# Minibinder design against a Gemmobacter DUF6950 family protein

The target is a DUF6950 family protein from Gemmobacter, possibly a single domain of it.

Target sequence: MIEDIVAEVMARPFEWGEADCCTAACDVHLRLTGIDPMASYRGAYHGPRGALRLIRAEGGLPAMAARMAEAHGMRPCGWHPGALGLAQVRRQMALVIGLDQPGWWAGKTAGGYAPVREVVAAWRLL

The target's site combines a helical stretch (Pro48, Arg49, Ala51, Leu52, Arg53, Ile55, Arg56), strand residues (Val89, Gln92, Met93, Thr109) and loop residues (Phe14, Trp16, Arg90, Arg91, Ala110). A helical, 92-residue minibinder meets it with helices 1, 3 and 4.

Starting binder: DNDEEREDKILDKLFDGAMELIKNGASPDSKEFKEFEKEIRKELGDDPKLASYFYKLIFFMLQSSPDKKAQELVDAILDVIEKVLEKLEKEQ

Structure prediction before any mutation:
């Protein structure tokens, strides 16, 4: 079940570059599909300031996520189990992963994960 | 780019100020917090791009904060920046 993988991957304490919202969602995607949408960004940033600089350089997380998906042959979709989603949280964006339960997603938190109901964009391998 | 270097210096200074408040366990009602609030308004009050960057940075701190006291202080900082952004958005 996807939620078992999510629980395992996202149980790690939050750590920028290793276990953040982007890496955690992409780690689950990698476990499910064998494809890491963040492959070119692993090791490219450290800490929250490094993450900000990377996202700023990419033109924002929405543009970055779309490029990552396209680079790995992922196609736009609605909710789907294991899809990579882009959710808005307050004034920020975060990457999330589609759960087996229709319309539900999971996003990394400080000590685990939380449910998310809506995304503004999503991609999956066909 | 000189603008990016200036922005980074301001963000570094404000980030360090936020970290010091968290390290010291400052209350949002404290004099230290009120002085920091004034500094946020001074540095970011006319710069919606930079205010948005600082919001992102502080939001990242919220995601990594391990205890409730730290999260409450970070939330209070986010509320200050939110008010700055709301004011700037109304002016546009």
């Amino acid at each position: 079940m996807i939620e078992d993988i999510v629980a395992e991957v996202m149980a790690r304490p939050f750590e920028w570059g290793e276990a953040d919202c982007c890496t955690a969602a992409c780690d689950v995607h990698l476990r499910l599909t064998g494809i890491d949408p963040m492959a070119s960004y692993r090791g490219a940033y450290h800490g929250p300031r490094g993450a900000l600089r990377l996202i700023r350089a990419e033109g924002g997380l929405p543009a970055m996520a779309a490029r990552m998906a396209e680079a790995h042959g992922m196609r736009p979709c609605g909710w789907h189990p294991g899809a990579l989603g882009l959710a808005q949280v307050r004034r920020q964006m975060a990457l999330v992963i589609g759960l087996d339960q229709p319309g539900w997603w999971a996003g990394k938190t400080a000590g685990g994960y939380a449910p998310v109901r809506e995304v503004v964009a999503a991609w999956r391998l066909l | 780019d000189n603008d990016e270097e200036r922005e980074d210096k301001i963000l570094d200074k404000l980030f360090d100020g936020a970290m010091e408040l968290i390290k010291n366990g400052a209350s949002p009602d404290s004099k230290e917090f009120k002085e920091f609030e004034k500094e946020i308004r001074k540095e970011l009050g006319d710069d919606p791009k930079l205010a948005s960057y600082f919001y992102k940075l502080i939001f990242f701190m919220l995601q990594s904060s391990p205890d409730k006291k730290a999260q409450e202080l970070v939330d209070a900082i986010l509320d200050v920046i939110e008010k700055v952004l709301e004011k700037l958005e109304k002016e546009q």

Structures and outcomes alike come from computational prediction, with nothing measured in a lab. Every replacement is in the binder, and each mutant is made from, and compared with, the best design so far, initially the starting binder.

## 1. Tyr53→Val/Glu89→Lys

Tyr53, in helix 3, rests against target Leu52 and Arg56, while Glu89, in helix 4, forms a salt bridge with target Arg91. The mutant scores far below the starting binder and has no reliable pose. Valine has less reach and lysine may repel Arg91, so either could be responsible.

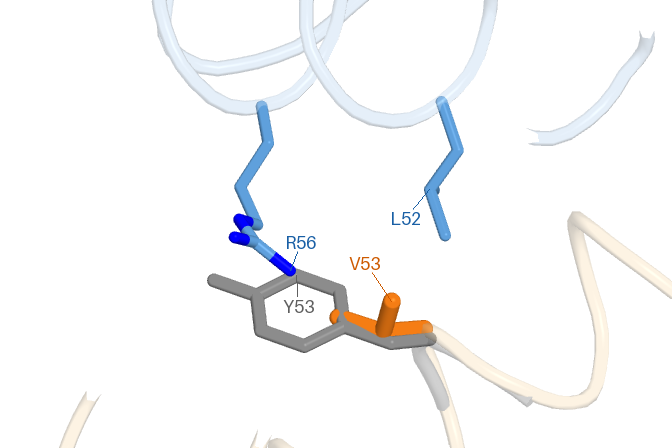
Tyr53→Val beside target Leu52 and Arg56, with the mutant laid onto the earlier design's pose, the old side chain gray, the new one orange and target residues blue. Here and below, any dashes link polar atoms that lie close in one sampled model; the text counts only contacts that most of the models share.

## 2. Leu57→Met/Leu85→Phe

Leu57, in helix 3, contacts target Pro48, Arg49 and Leu52; Leu85, in helix 4, lies against target Arg91. Predicted binding is reduced, and the binder's placement becomes uncertain. Both replacements remain hydrophobic, which suggests that shape matters at one or both positions.

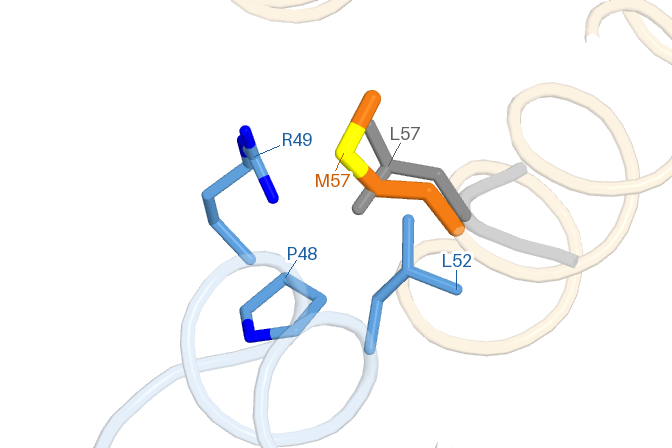
Leu57→Met with target Pro48, Arg49 and Leu52.

## 3. Phe60→Val/Glu86→Leu

Phe60, in helix 3, fills a hydrophobic patch formed by target Trp16, Pro48, Ala51 and Leu52. Glu86, in helix 4, only grazes target Arg91. This mutant is expected to be a much weaker binder, and no dependable complex emerges. Valine may be too short for the patch, though its effect is not isolated.

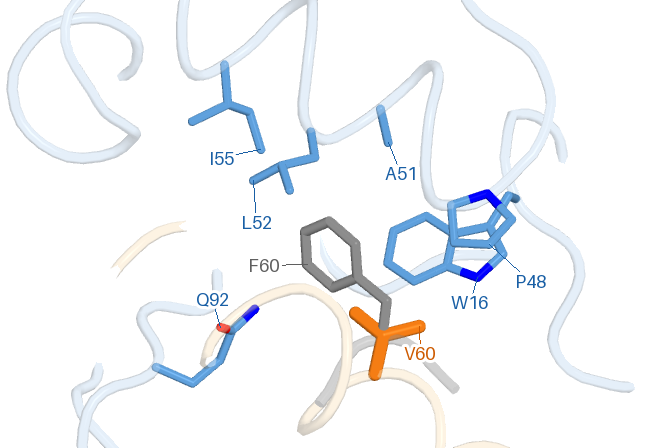
Phe60→Val amid target Trp16, Pro48, Ala51, Leu52, Ile55 and Gln92.

## 4. Leu11→Val/Asp12→Glu

In helix 1, Leu11 brushes target Leu52 and Arg56, and Asp12 packs and pairs with target Arg49. The pair is expected to reduce affinity, leaving the pose unresolved. Glutamate keeps the charge, so its extra length, or valine's poorer fit in a helix, may be the cause.

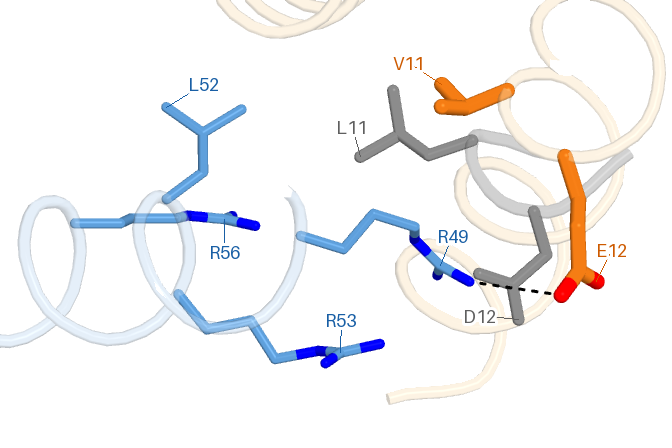
Leu11→Val/Asp12→Glu near target Arg49, Leu52, Arg53 and Arg56.

## 5. Phe15→His/Asp46→Lys

Phe15, in helix 1, covers target Pro48 and Arg49; Asp46 sits in a loop without lasting target contact. Predicted binding is essentially unchanged. His15 keeps only Arg49, and Lys46 stays clear of the target. A new salt bridge from binder Glu7 to target Arg56 and wider Phe60 packing may offset the loss. Neither replacement is kept.

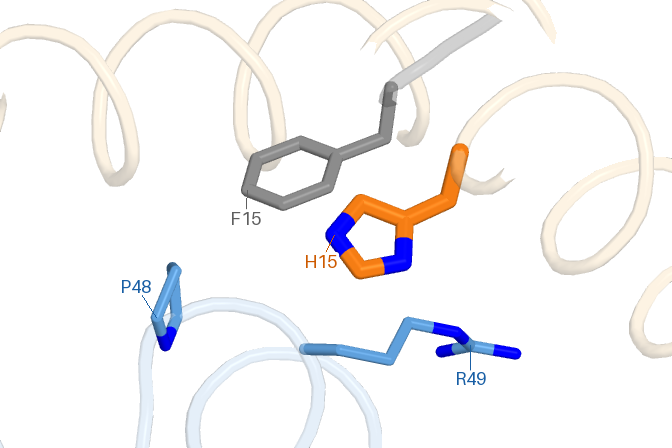
Phe15→His beside target Pro48 and Arg49.

## 6. Phe59→Ser/Glu89→Met

Phe59, in helix 3, lies across target Val89, Arg90 and Gln92, and Glu89 pairs with target Arg91. The mutant scores below the best design so far and cannot be placed with confidence. Losing a broad ring and a salt bridge together plausibly loosens this side of the interface.

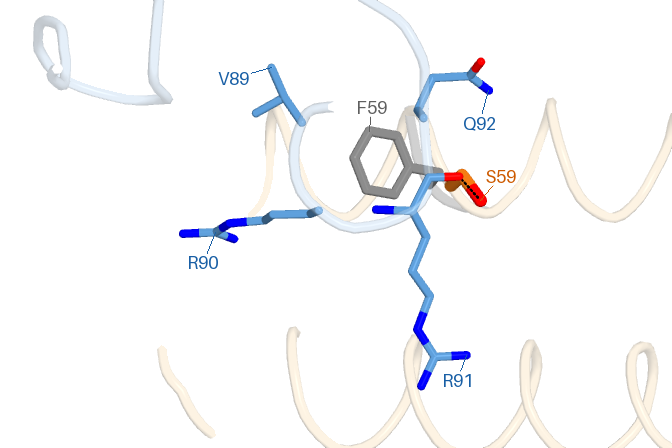
Phe59→Ser with target Val89, Arg90, Arg91 and Gln92.

## 7. Leu57→Phe/Phe60→Ile

These helix 3 neighbours share target Pro48 and Leu52, with Leu57 also reaching Arg49, and Phe60 reaching Trp16 and Ala51. A weaker binder is expected, with no trustworthy pose. The ring may crowd position 57, or isoleucine, which branches near the backbone like valine, may fit poorly at 60.

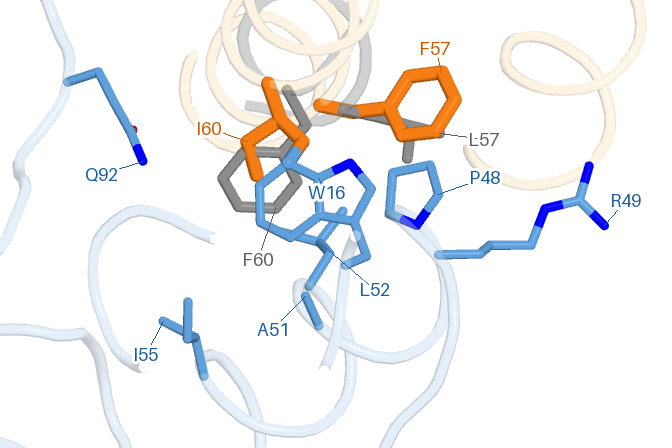
Leu57→Phe/Phe60→Ile against target Trp16, Pro48, Arg49, Ala51, Leu52, Ile55 and Gln92.

## 8. Phe59→Leu/Glu89→Ile

Phe59 spans target Val89, Arg90 and Gln92, while Glu89 offers its charge to target Arg91. Predicted binding is sharply reduced, and the pose is undetermined. Hydrophobicity at 59 seems insufficient to rescue the pair, but the missing salt bridge again confounds the result.

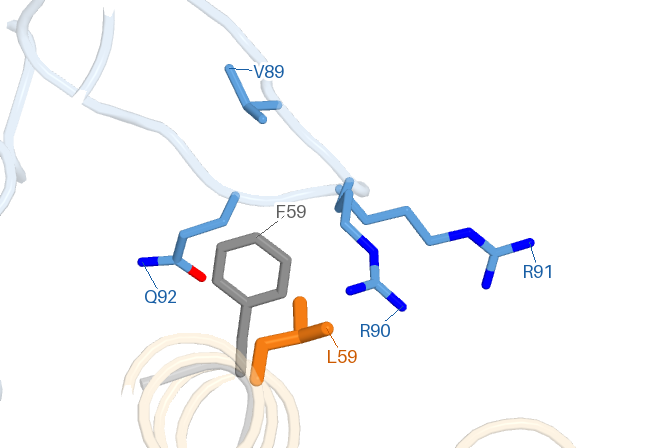
Phe59→Leu with target Val89, Arg90, Arg91 and Gln92.

## 9. Lys56→Glu/Gln63→Met

In helix 3, Lys56 leans on target Leu52 and Gln92. Gln63 touches target Phe14 and makes a backbone-to-backbone hydrogen bond with target Ala110. The mutant scores about level with the best design so far and is not kept. Glu56 retains both partners, suggesting that packing matters more than charge there. Met63 keeps Phe14 and trades the hydrogen bond for contact with target Cys21.

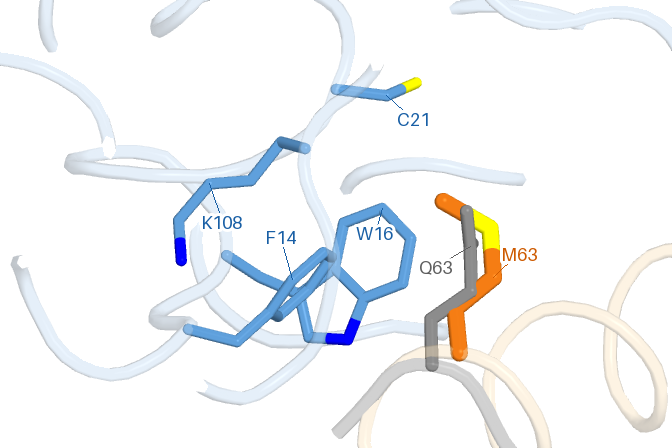
Gln63→Met near target Phe14, Trp16, Cys21 and Lys108.

## 10. Asp12→Ile/Leu62→Tyr

Asp12 forms a salt bridge with target Arg49, and Leu62, in helix 3, is at the fringe of target Arg90. The changes are expected to reduce affinity greatly, and no convincing pose remains. Isoleucine cannot pair with arginine, and the bulkier tyrosine might disturb the binder's own packing.

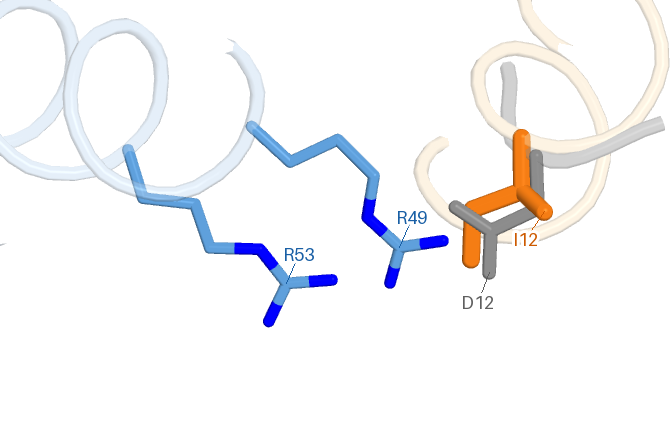
Asp12→Ile facing target Arg49 and Arg53.

## 11. Asp8→Ile/Asp12→Asn

On helix 1, Asp8 bridges target Arg53 and Arg56, and Asp12 bridges target Arg49. The mutant scores below the best design so far, without a settled pose. Removing both charges probably deprives this arginine cluster of its main partners.

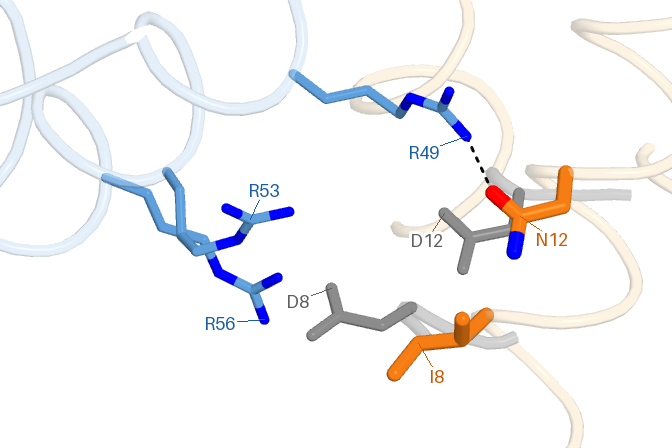
Asp8→Ile/Asp12→Asn opposite target Arg49, Arg53 and Arg56.

## 12. Lys56→Leu/Phe60→Leu

Lys56 contacts target Leu52 and Gln92; a helical turn away, Phe60 meets target Trp16, Pro48, Ala51 and Leu52. Predicted binding is improved, and both replacements are carried forward. Leu56 adds target Ile55, Leu60 keeps all its predecessor's partners except Pro48, and binder Ser64 now reaches target Trp16. Two leucines may fit this hydrophobic surface more snugly, though neither can be credited alone.

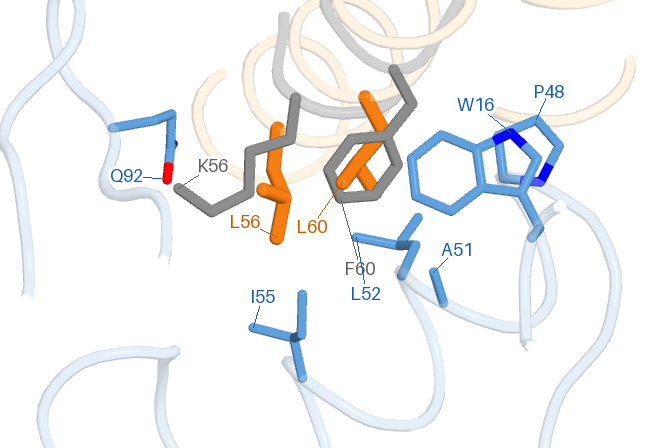
Lys56→Leu/Phe60→Leu against target Trp16, Pro48, Ala51, Leu52, Ile55 and Gln92.

## 13. Phe15→Asp/Phe59→Met

Phe15 sits on target Pro48 and Arg49, and Phe59 now on target Val89 and Gln92. This mutant is expected to be a weaker binder. Asp15 gains a salt bridge to Arg49 but loses Pro48, while Met59 packs only against target Arg90, which loses contacts with binder Leu78 and Asp79. The new charge pair apparently cannot replace the lost packing.

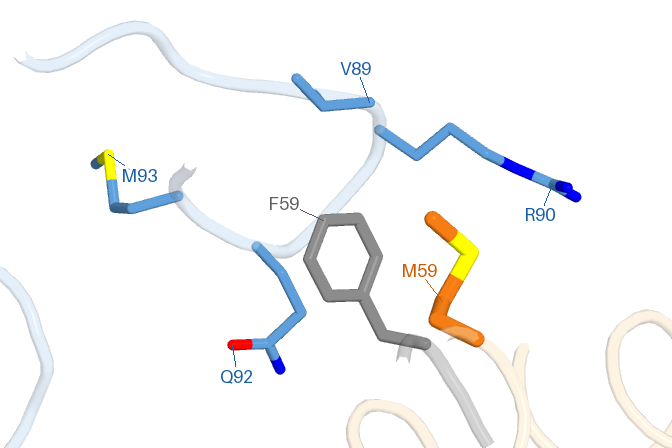
Phe59→Met near target Val89, Arg90, Gln92 and Met93.

## 14. Ser65→Thr/Glu82→Asp

Ser65, in a loop, skims target Ala110. Glu82, in helix 4, now pairs with target Arg90 and packs against Arg91. The mutant scores above its parent and becomes the best design so far. Thr65 remains peripheral, Asp82 switches the salt bridge to Arg91, and binder Phe59 regains Arg90. The shorter acid may suit this loop, but Arg90 also loses polar contacts with binder Tyr55 and Asp79, so the explanation is uncertain.

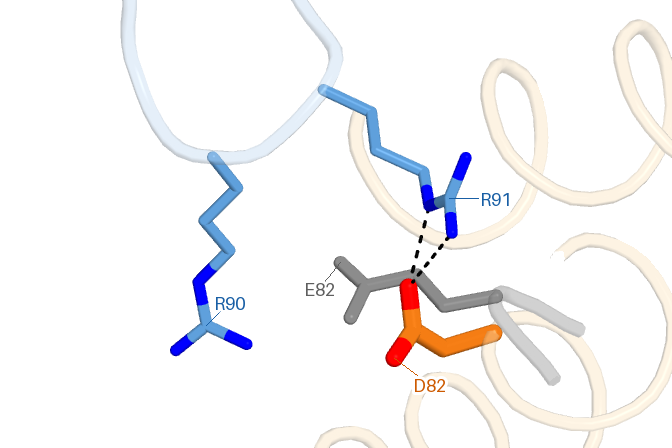
Glu82→Asp beside target Arg90 and Arg91.

## 15. Asp12→Asn/Leu56→Phe

Asp12 now bridges target Arg49 and Arg53, and Leu56 contacts target Leu52, Ile55 and Gln92. Predicted binding is reduced. Asn12 makes only a hydrogen bond to Arg49. Phe56 adds target Ala51, but binder Leu60 loses Ala51 and Leu52. The ring may crowd its neighbour, and the missing charge probably contributes.

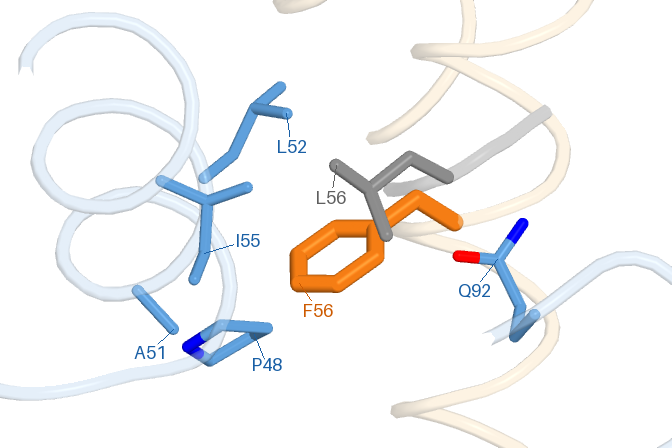
Leu56→Phe among target Pro48, Ala51, Leu52, Ile55 and Gln92.

## 16. Glu7→Ile/Met61→Leu

Glu7, in helix 1, forms a salt bridge with target Arg56, while Met61, in helix 3, makes slight contact with target Pro48. The pair is expected to enhance affinity and is carried forward. Ile7 hardly meets Arg56, but Leu61 settles onto Pro48 and binder Leu60 extends to target Ile55. This added packing may outweigh the lost salt bridge and binder Ser64's lost contacts with target Trp16.

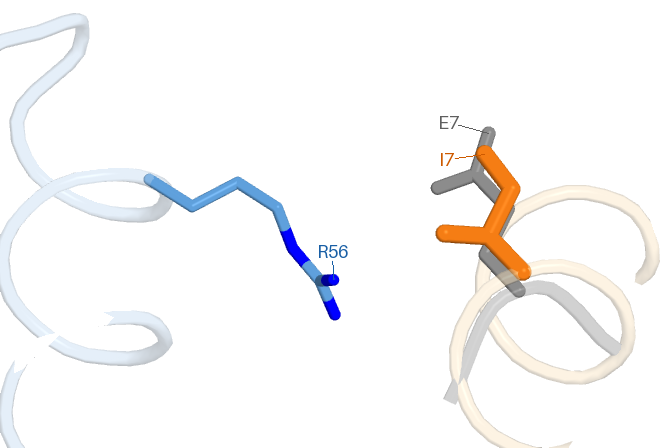
Glu7→Ile beside target Arg56.

## 17. Ser64→Gly/Asp82→Glu

Ser64, in helix 3, touches target Phe14. Asp82 holds target Arg91 through a salt bridge and a backbone hydrogen bond. Predicted binding is about the same, and the mutant is set aside. Gly64 only skirts the target, Glu82 returns to target Arg90, and binder Phe59 loses that arginine. Either acid seems workable, which cautions against crediting Asp82 alone for mutant 14.

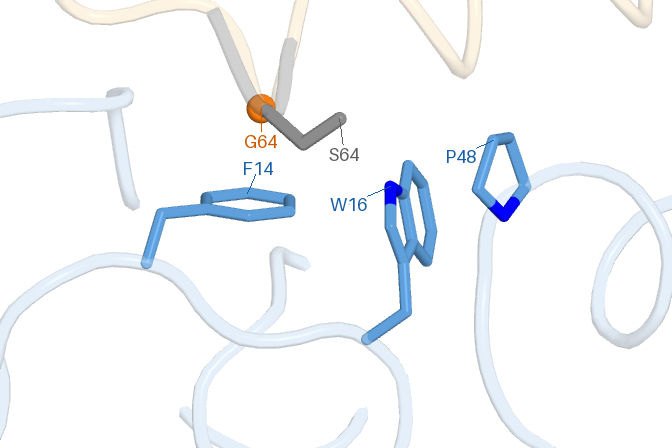
Ser64→Gly near target Phe14, Trp16 and Pro48.

## 18. Asp12→Trp/Asp16→Trp

Asp12 pairs with target Arg49 and Arg53; Asp16, also in helix 1, is only marginally in touch with Arg49. A much weaker binder is expected. Binder Trp12 lies against Arg49 without either salt bridge, and binder Trp16 finds no steady partner. Binder Phe15 and Leu57 also lose Arg49, suggesting that the added bulk disrupts packing as well as charge pairing.

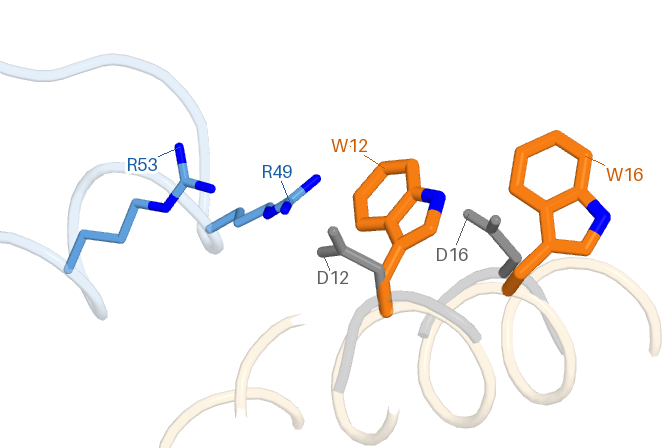
Asp12→Trp/Asp16→Trp facing target Arg49 and Arg53.

## 19. Leu11→Val/Leu60→Met

Leu11 lightly touches target Leu52 and Arg56. Leu60 contacts target Trp16, Pro48, Ala51, Leu52 and Ile55, with a backbone hydrogen bond to Trp16. The mutant scores far below the best design so far. Val11 only brushes Leu52, Met60 loses just Ile55, and binder Gln63 and Leu78 lose target Trp16 and Arg90, respectively. These modest changes do not explain so large a drop; Val11, shared with mutant 4, might unsettle the binder itself.

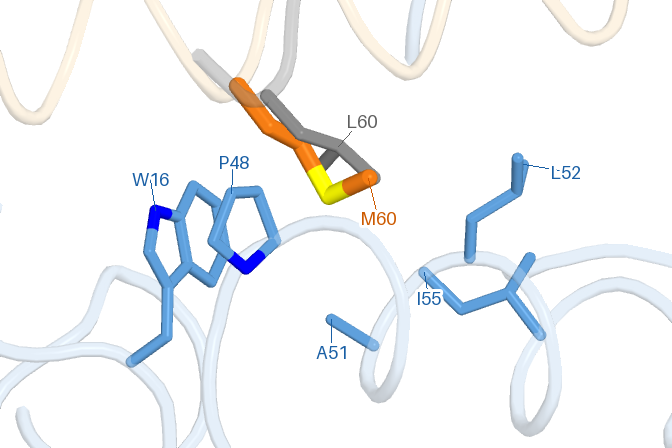
Leu60→Met amid target Trp16, Pro48, Ala51, Leu52 and Ile55.

## The best design

Mutant 16 is the best overall, carrying Glu7→Ile/Lys56→Leu/Phe60→Leu/Met61→Leu/Ser65→Thr/Glu82→Asp. It scores far above the starting binder, and its interface is predicted with confidence.

Final sequence: DNDEERIDKILDKLFDGAMELIKNGASPDSKEFKEFEKEIRKELGDDPKLASYFYLLIFLLLQSTPDKKAQELVDAILDVIDKVLEKLEKEQ

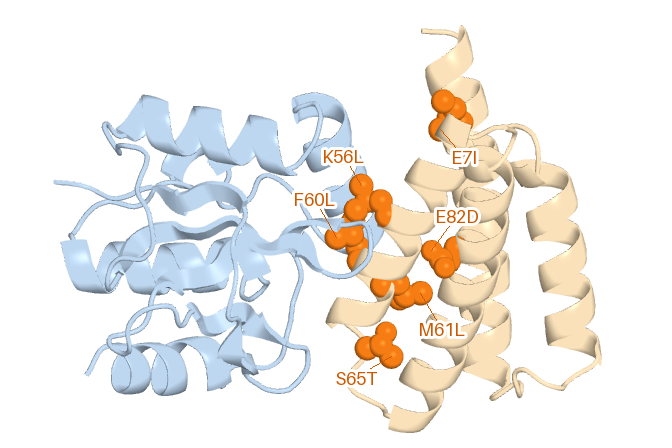
The whole final complex, with the target pale blue, the binder pale orange and side chains that differ from the start as orange spheres.

## What this target wants

The predictions favor a hydrophobic centre flanked by acids, although paired replacements make each single-position preference an inference. On helix 3, binder leucines at 56, 57, 60 and 61 cover target Trp16, Pro48, Ala51, Leu52 and Ile55. Binder Phe59 spans target Val89, Arg90 and Gln92, while Phe15, Tyr53 and Tyr55 pack around the edges.

On one flank, binder Glu4, Asp8 and Asp12 meet target Arg49, Arg53 and Arg56. Aspartate is favored at 12, since every mutant changing it scores lower, even with glutamate. On the other, binder Asp75, an acid at 82 and Glu89 meet target Arg90 and Arg91, supported by Leu78 and Leu85. Some salt bridges appear dispensable, such as that from binder Glu7, and binder positions 46, 63 and 64 appear tolerant.

The predictions disfavor removing the acid at binder 12 or 89, giving up the ring at 59, placing phenylalanine at 56 or 57, methionine at 57, or valine at 11. At 60, mutants with valine, isoleucine or methionine all score lower, so the modelled preference is for leucine's particular shape over hydrophobicity alone.